# Nanobody variants against a RelE/ParE family toxin

The target is a type II toxin-antitoxin system RelE/ParE family toxin from Alphaproteobacteria.

Target sequence: MPEPELAFQVAFFATPNGNKPAWEFLKLLDKEDRSRVGFDLKRVQIGFPVGMPLCRPFGDGLYELRCSLPSKREARLLFFVFEDTLIIVSGFIKKTQKTPEQELQKARERKKEFLSNTSKE

Starting nanobody, numbered sequentially along the chain: DVQLVESGGGVVQPGGSLRLSCVASGYDFSDLDLGWYRQAPGKEREKVAHISISGRAYYADSAKGRFTISRDESKNTVYLQMNSLRPEDTAAYYCRALSLTTTKIYWGQGTLVTVSS

Predicted starting complex, target first:
Amino acid sequence: MPEPELAFQVAFFATPNGNKPAWEFLKLLDKEDRSRVGFDLKRVQIGFPVGMPLCRPFGDGLYELRCSLPSKREARLLFFVFEDTLIIVSGFIKKTQKTPEQELQKARERKKEFLSNTSKE
Amino acid sequence: DVQLVESGGGVVQPGGSLRLSCVASGYDFSDLDLGWYRQAPGKEREKVAHISISGRAYYADSAKGRFTISRDESKNTVYLQMNSLRPEDTAAYYCRALSLTTTKIYWGQGTLVTVSS
């Protein structure tokens, strides 16, 4: 039986100096936790748009992927969608129920920066 | 840095066909999500089509059934085959690349397409 076709590609946002915050976050996870994030991300690649509990929309084009890890921690990846690509802008371990405002602000800035280049000459 | 050079534009009559080409250089072509956009005078730039690194093609409604996007890895080239052209297709056509590794977007300088009697 063929594998389901992925409707969306994934790219990890790179800052101007080449750092990839969400990718670096994933590298800090142990193998089992990282594999769970990959599995959950693949579910979004197949089925986006996906609602709670897997994805939380913020209403401004940002989304939060919500992963319950084998280590009993809760990981979050913030992303936005461009064409057929999920652009992953940040990742963090949830410390409270509320998404940290600093993470949201950074994600909004990265989204704005990316989109400003889609109309650039 | 990715450099994109378009070619193949010109003047054609309604109902005619053109094939646009965009050669990408300076980066790994297999990492590029590629697309064609167009801009008519006085209008905003709009997507016509894009093609993923896996070769899956996507089209704007105005292009469906008439245009075909394709990519040739051996020539580092993305194509737009435009058939059944209409005066409304008159525009500058731009190649766009998105690097999936760097999330940077690159544009070509454009090629003009004029559809007129």
């Amino acid at each position: 039986m063929p594998e389901p076709e992925l409707a969306f590609q994934v790219a990890f946002f790179a800052t101007p100096n080449g750092n990839k915050p969400a990718w670096e976050f994933l590298k800090l996870l142990d193998k089992e936790d990282r594999s769970r994030v990959g599995f959950d991300l693949k579910r979004v690649q197949i089925g986006f748009p996906v609602g709670m509990p897997l994805c939380r929309p913020f209403g401004d084009g940002l989304y939060e992927l919500r992963c319950s890890l084998p280590s009993k921690r809760e990981a979050r990846l913030l992303f936005f969608v461009f064409e057929d690509t999920l652009i992953i802008v940040s990742g963090f371990i949830k410390k409270t129920q509320k998404t940290p405002e600093q993470e949201l602000q950074k994600a909004r800035e990265r989204k704005k920066e990316f989109l400003s280049n889609t109309s650039k000459e | 840095d990715v450099q994109l050079v378009e070619s193949g534009g010109g003047v054609v009559q309604p109902g005619g066909s053109l094939r646009l080409s965009c050669v990408a250089s300076g980066y790994d072509f297999s990492d590029l999500d590629l697309g064609w956009y167009r801009q008519a005078p006085g209008k905003e730039r709009e997507k016509v089509a894009h093609i993923s690194i896996s070769g899956r093609a996507y089209y704007a409604d105005s292009a469906k059934g008439r245009f075909t996007i394709s990519r040739d890895e051996s020539k580092n080239t993305v194509y737009l085959q435009m058939n059944s052209l209409r005066p409304e297709d008159t525009a500058a056509y731009y190649c766009r690349a998105l690097s999936l590794t760097t999330t940077k977007i690159y544009w070509g300088q454009g090629t003009l397409v004029t559809v007129s009697s």

Every structure here is predicted, and every binding outcome is computed from those structures rather than measured.

## Around the target's Q9 strand

With L100T, the binder is predicted to grip the target far worse. L100 in CDR3 rests against target Q9, whereas threonine loses that contact and only grazes target A11. The shorter, more polar side chain probably cannot cover the strand as leucine does. The starting design remains the running best.

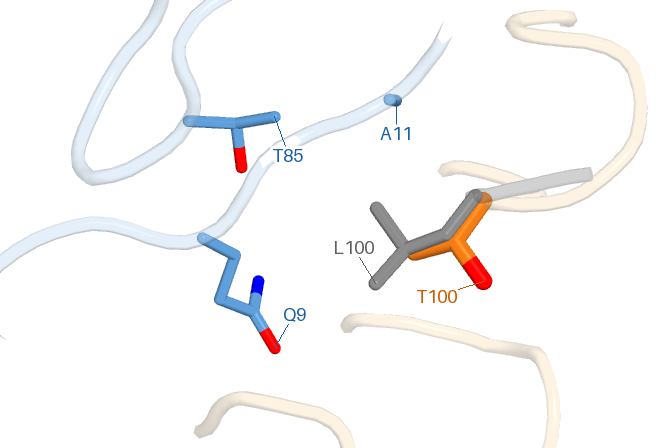
L100T near target Q9, A11 and T85, with the old side chain in gray, the new one in orange and target residues in blue. These views use one predicted model apiece and draw its polar contacts as dashes; some don't hold up in repeat predictions, and the text doesn't count them.

The S52Y/L100N variant's predicted binding falls far below that of the running best. S52 in CDR2 and L100 both lie against target Q9 beforehand, but the variant cannot be placed reliably on the target. Tyrosine may crowd the site, or asparagine may be too short and polar. The two effects cannot be separated, and neither substitution is kept.

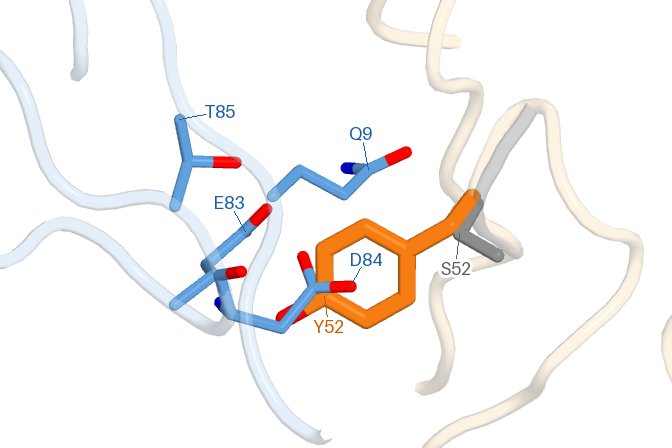
S52Y near target Q9, E83, D84 and T85, with the variant laid onto the earlier design's pose.

## The face around target F82 and F114

The modelled complex with S52L/I105V is likely looser than with the running best. Leucine at 52 keeps the contact with target Q9. In CDR3, I105 spans target F82 on a strand and F114, N117 and T118 on a helix, and the smaller valine no longer reaches N117. Either substitution could be responsible, and new hydrogen bonds to target T85 and the E83 backbone do not rescue the pair.

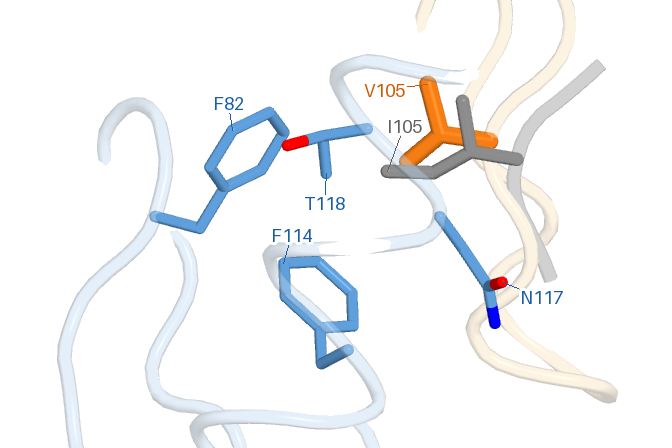
I105V beside target F82, F114, N117 and T118.

With D33A/L98F, the predicted complex seems more tightly bound. D33 in CDR1 donates or accepts a hydrogen bond with target Q9, but it also puts a negative charge near the acidic target residues E83 and D84. Alanine gives up both the bond and the likely repulsion. In CDR3, L98 touches target F82 and F114, and phenylalanine extends that contact to T85 and I87.

Elsewhere, binder I53 settles against target Q9, while binder H50 loses its hydrogen bond to target D84. Charge relief and fuller hydrophobic contact are both plausible contributors. The pair is carried forward as the running best.

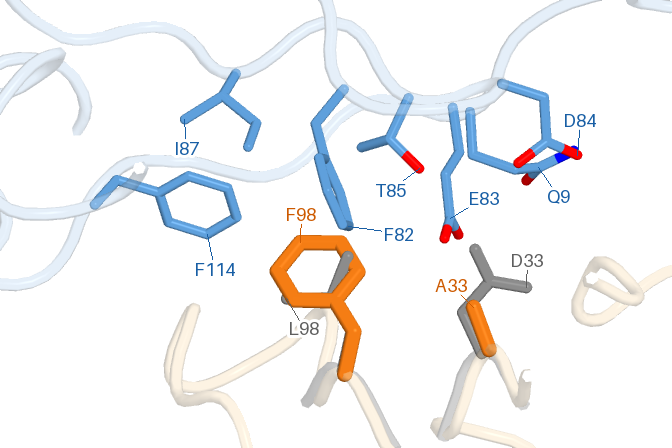
L98F and D33A with target Q9, F82, E83, D84, T85, I87 and F114.

With T103E, the binder is expected to grip the target far worse. T103 in CDR3 sits against target F13 and hydrogen-bonds to the backbone of A14. The glutamate variant has no dependable modelled position. A longer, charged side chain is plausibly a poor match for a site made of an aromatic ring and nearby backbone.

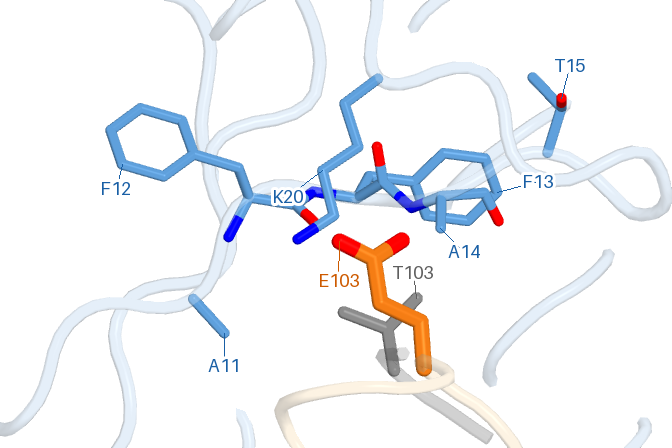
T103E near target F12, F13, A14 and K20, with the variant laid onto the earlier design's pose.

The F98N/T102H variant's computed binding greatly underperforms the running best. F98 covers target F82, T85, I87 and F114, while its CDR3 neighbor T102 only brushes target A14. The variant's placement is too uncertain to read new contacts from. Putting a small amide on a largely hydrophobic patch is the more obvious suspect, although the histidine may also contribute.

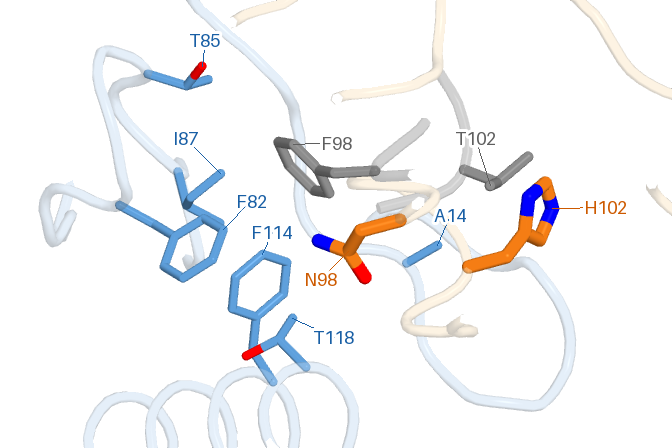
F98N and T102H with target A14, F82, T85, I87 and F114.

## CDR2 and the CDR3 contacts across the interface

The modelled complex bearing I53Q is likely no different in strength from the running best. In CDR2, isoleucine leans on target Q9, and glutamine hydrogen-bonds to it instead. A glutamine such as Q9 offers both methylene groups and an amide, which may explain why either kind of partner serves. The running best keeps I53.

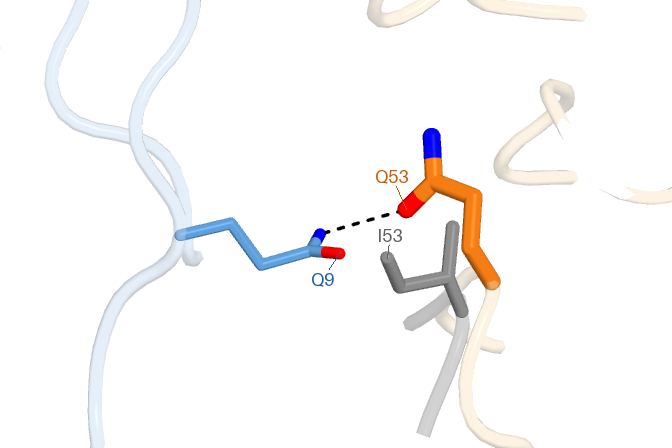
I53Q beside target Q9.

With I105A, the predicted complex seems much more loosely bound. Alanine retains the contact with target T118 but loses F82, F114 and N117. Because this substitution is made alone, it gives good reason to infer that position 105 needs enough hydrophobic bulk to bridge the target's strand and helix.

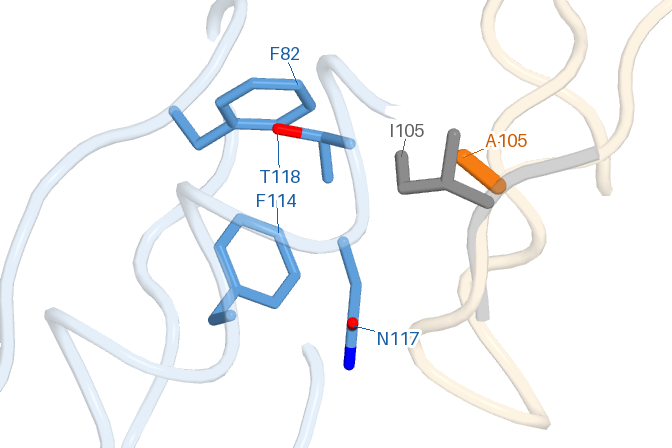
I105A with target F82, F114, N117 and T118.

With S54N, the binder is predicted to grip the target better. S54 in CDR2 has no lasting contact with the target, and asparagine only skims target Q9. Binder H50 also regains its hydrogen bond to target D84. The direct contact explains little, so the benefit may come from a subtle change in how CDR2 sits. S54N joins D33A/L98F in the running best.

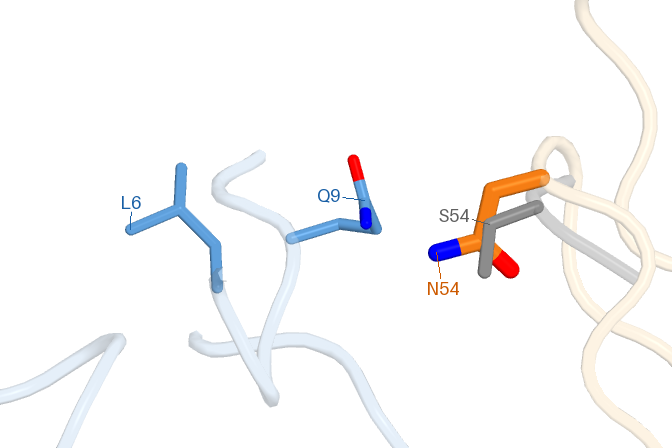
S54N near target L6 and Q9.

The S52L variant's predicted binding underperforms the running best. Serine now only grazes target D84, whereas leucine presses against target Q9. Binder I53, R56 and Y58 gain contacts with target Q9 or A7, but framework residue W107 loses its hydrogen bond to the backbone of target N117. The larger side chain may shift the binder toward one edge of the site at the expense of the other. Added contacts do not necessarily improve a design.

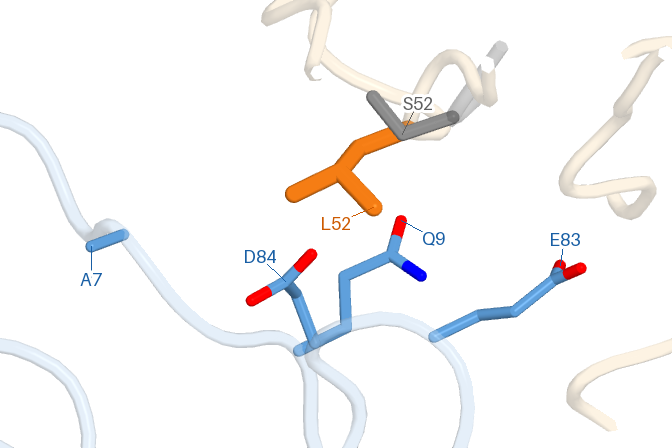
S52L with target A7, Q9, E83 and D84.

The modelled complex bearing F98L is likely looser than with the running best. Restoring leucine preserves the contacts with target F82 and F114 but gives up T85 and I87. Gains by binder S52, I53 and T103 do not make up the difference. This reversal isolates position 98 and supports a benefit from the aromatic ring, probably through wider coverage of the patch. It leaves the separate value of D33A unknown.

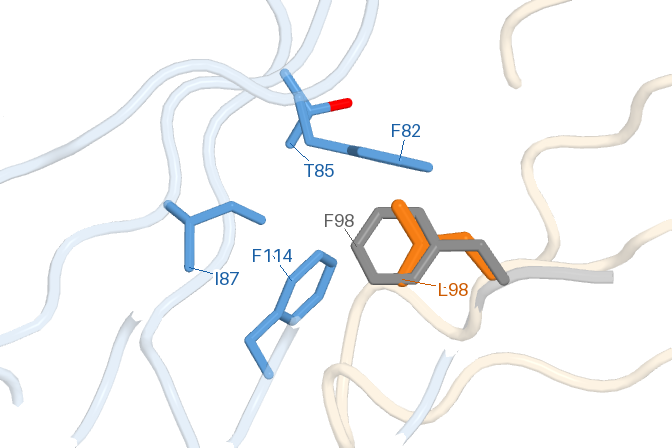
F98L beside target F82, T85, I87 and F114.

## The target's flanking loops and helix

With T103S, the predicted complex seems more loosely bound. Serine keeps a hydroxyl but lacks threonine's methyl group. The contact with target F13 disappears, and the hydrogen bond moves from the backbone of target A14 to that of F12. Binder K47 gains a salt bridge to target E83, while binder H50 loses its bond to D84. Threonine's methyl may both meet F13 and help orient the hydroxyl.

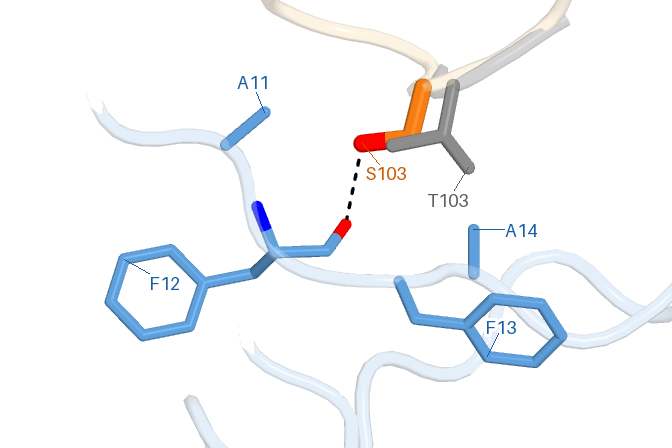
T103S with target A11, F12, F13 and A14.

With Y58I, the binder is expected to grip the target worse. Y58 in CDR2 lies against target D84, which isoleucine hardly reaches. A new backbone hydrogen bond from binder I53 to target Q9 does not compensate. Tyrosine's long, flat ring and polar tip probably suit this acidic loop better than a short, branched hydrocarbon.

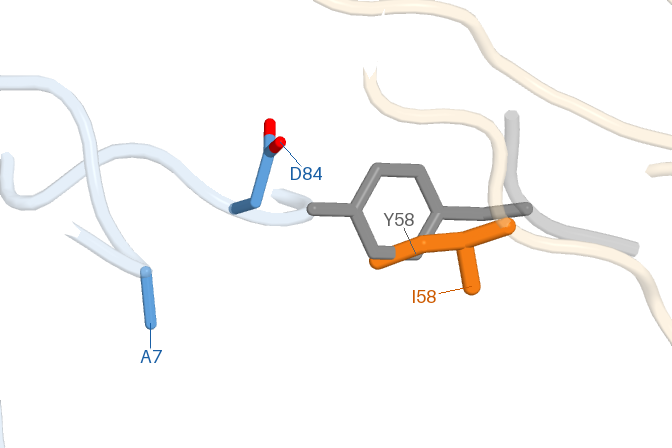
Y58I near target A7 and D84.

The L100M variant's computed binding parallels that of the running best. Methionine rests against target Q9 just as leucine does. Together with the large predicted loss for threonine, this suggests that position 100 needs reach and nonpolar surface more than one exact shape. L100 stays in the running best.

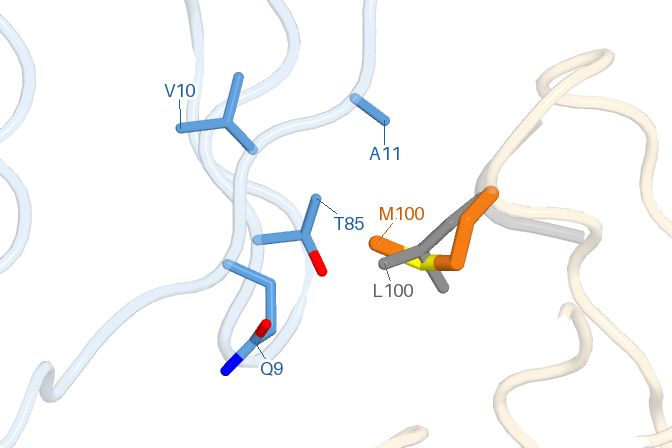
L100M with target Q9, V10, A11 and T85.

The modelled complex bearing S52L/I105F is likely about as tight as with the running best. L52 meets target Q9 and D84, and F105 reaches the same target residues as isoleucine: F82, F114, N117 and T118. CDR2 gains hydrogen bonds to target L6, Q9 and E83. However, binder F98 loses target F82 and T85, and binder W107 loses its bond to target N117.

Since S52L alone is predicted to weaken binding, phenylalanine at 105 appears to offset that cost, even though it may crowd F98. I105F is not tested with serine at 52, and neither substitution is carried forward.

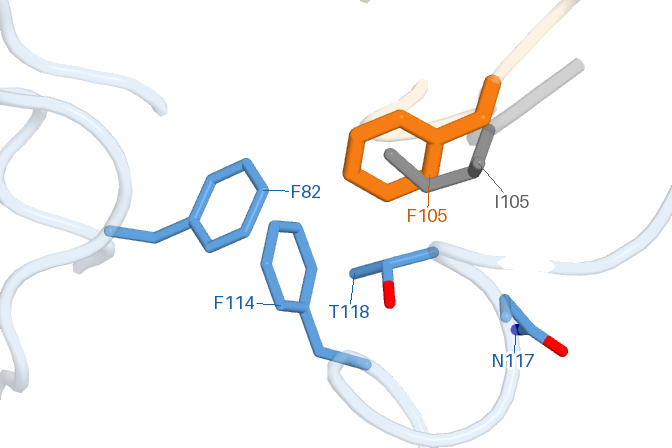
I105F beside target F82, F114, N117 and T118.

With T103I/I105V, the predicted complex seems more loosely bound. Isoleucine at 103 spreads over target A11, F12, F13 and F114, but it has no hydroxyl, and the hydrogen bond to the A14 backbone is lost. Valine at 105 keeps target F114 and T118 while losing F82 and N117. Either the missing bond or the reduced bulk could account for the result.

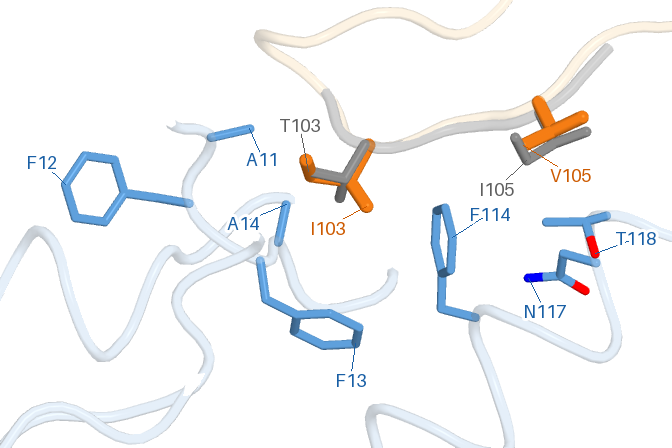
T103I and I105V with target A11, F12, F13, A14, F82's neighboring helix residues F114, N117 and T118.

With S52L/G55S, the binder is predicted to grip the target worse. Position 55 in CDR2 makes no sustained target contact as either glycine or serine. L52 meets target Q9 and D84, and the pattern seen with S52L alone returns: CDR2 gains contacts around target A7 and Q9, while binder W107 loses its bond to target N117. The leucine is probably enough to explain the loss, with no sign that G55S helps.

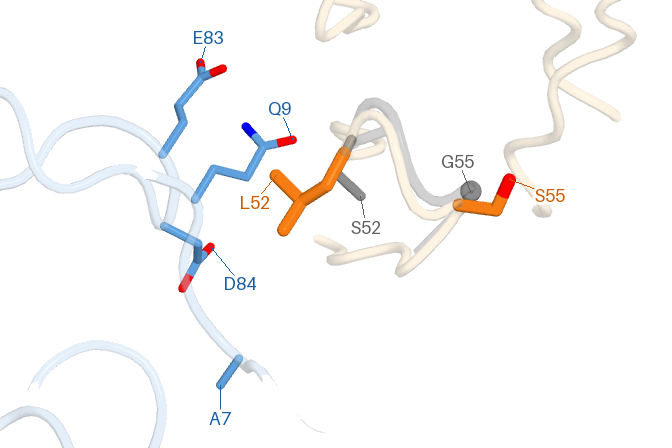
S52L and G55S near target A7, Q9, E83 and D84.

The R56H variant's predicted binding underperforms the running best. R56 in CDR2 forms a salt bridge with target E5, whereas histidine, which is shorter and mostly uncharged at neutral pH, has no persistent target contact. Binder H50 also loses its bond to target D84, although binder K47 pairs with target E83. Arginine's reach and positive charge probably both matter here.

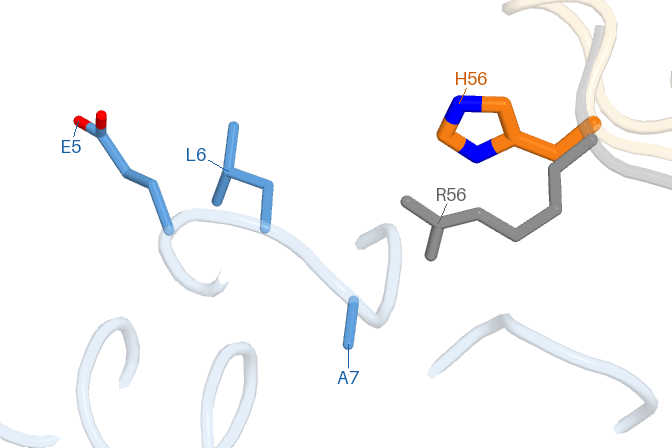
R56H with target E5, L6 and A7.

## What the target wants from a binder

The best design overall carries D33A/S54N/L98F. It has a confidently modelled interface and is predicted to bind far better than the starting nanobody.

Final sequence: DVQLVESGGGVVQPGGSLRLSCVASGYDFSDLALGWYRQAPGKEREKVAHISINGRAYYADSAKGRFTISRDESKNTVYLQMNSLRPEDTAAYYCRAFSLTTTKIYWGQGTLVTVSS

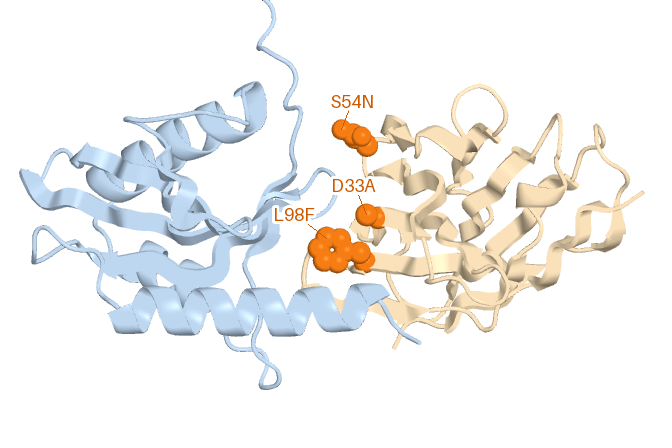
The whole final complex, with the target in pale blue, the binder in pale orange and the side chains that differ from the start as orange spheres.

The predictions favor substantial hydrophobic side chains against target F82 and F114. Phenylalanine at binder position 98 extends this coverage to target T85 and I87, and isoleucine at 105 carries it onto the target helix, next to binder W107. Elsewhere in CDR3, they favor leucine or methionine at 100, against target Q9. Threonine suits position 103, where it combines contact with target F13 and a hydrogen bond to the A14 backbone.

Along the target's acidic loops, the favored design pairs binder R56 with target E5, binder R96 with target E83, and binder H50 and Y58 with target D84. R96 and H50 are never varied, so their importance rests on contacts alone. Position 53 accepts isoleucine or glutamine, and asparagine is preferred to serine at 54 for reasons the contacts leave unclear. Alanine at 33 removes a negative charge near the acidic loop, though its own contribution is not isolated.

The predictions argue against shrinking the side chains at 98, 100 or 105, replacing T103 with glutamate or serine, enlarging S52 on its own, and giving up the reach of R56 or Y58.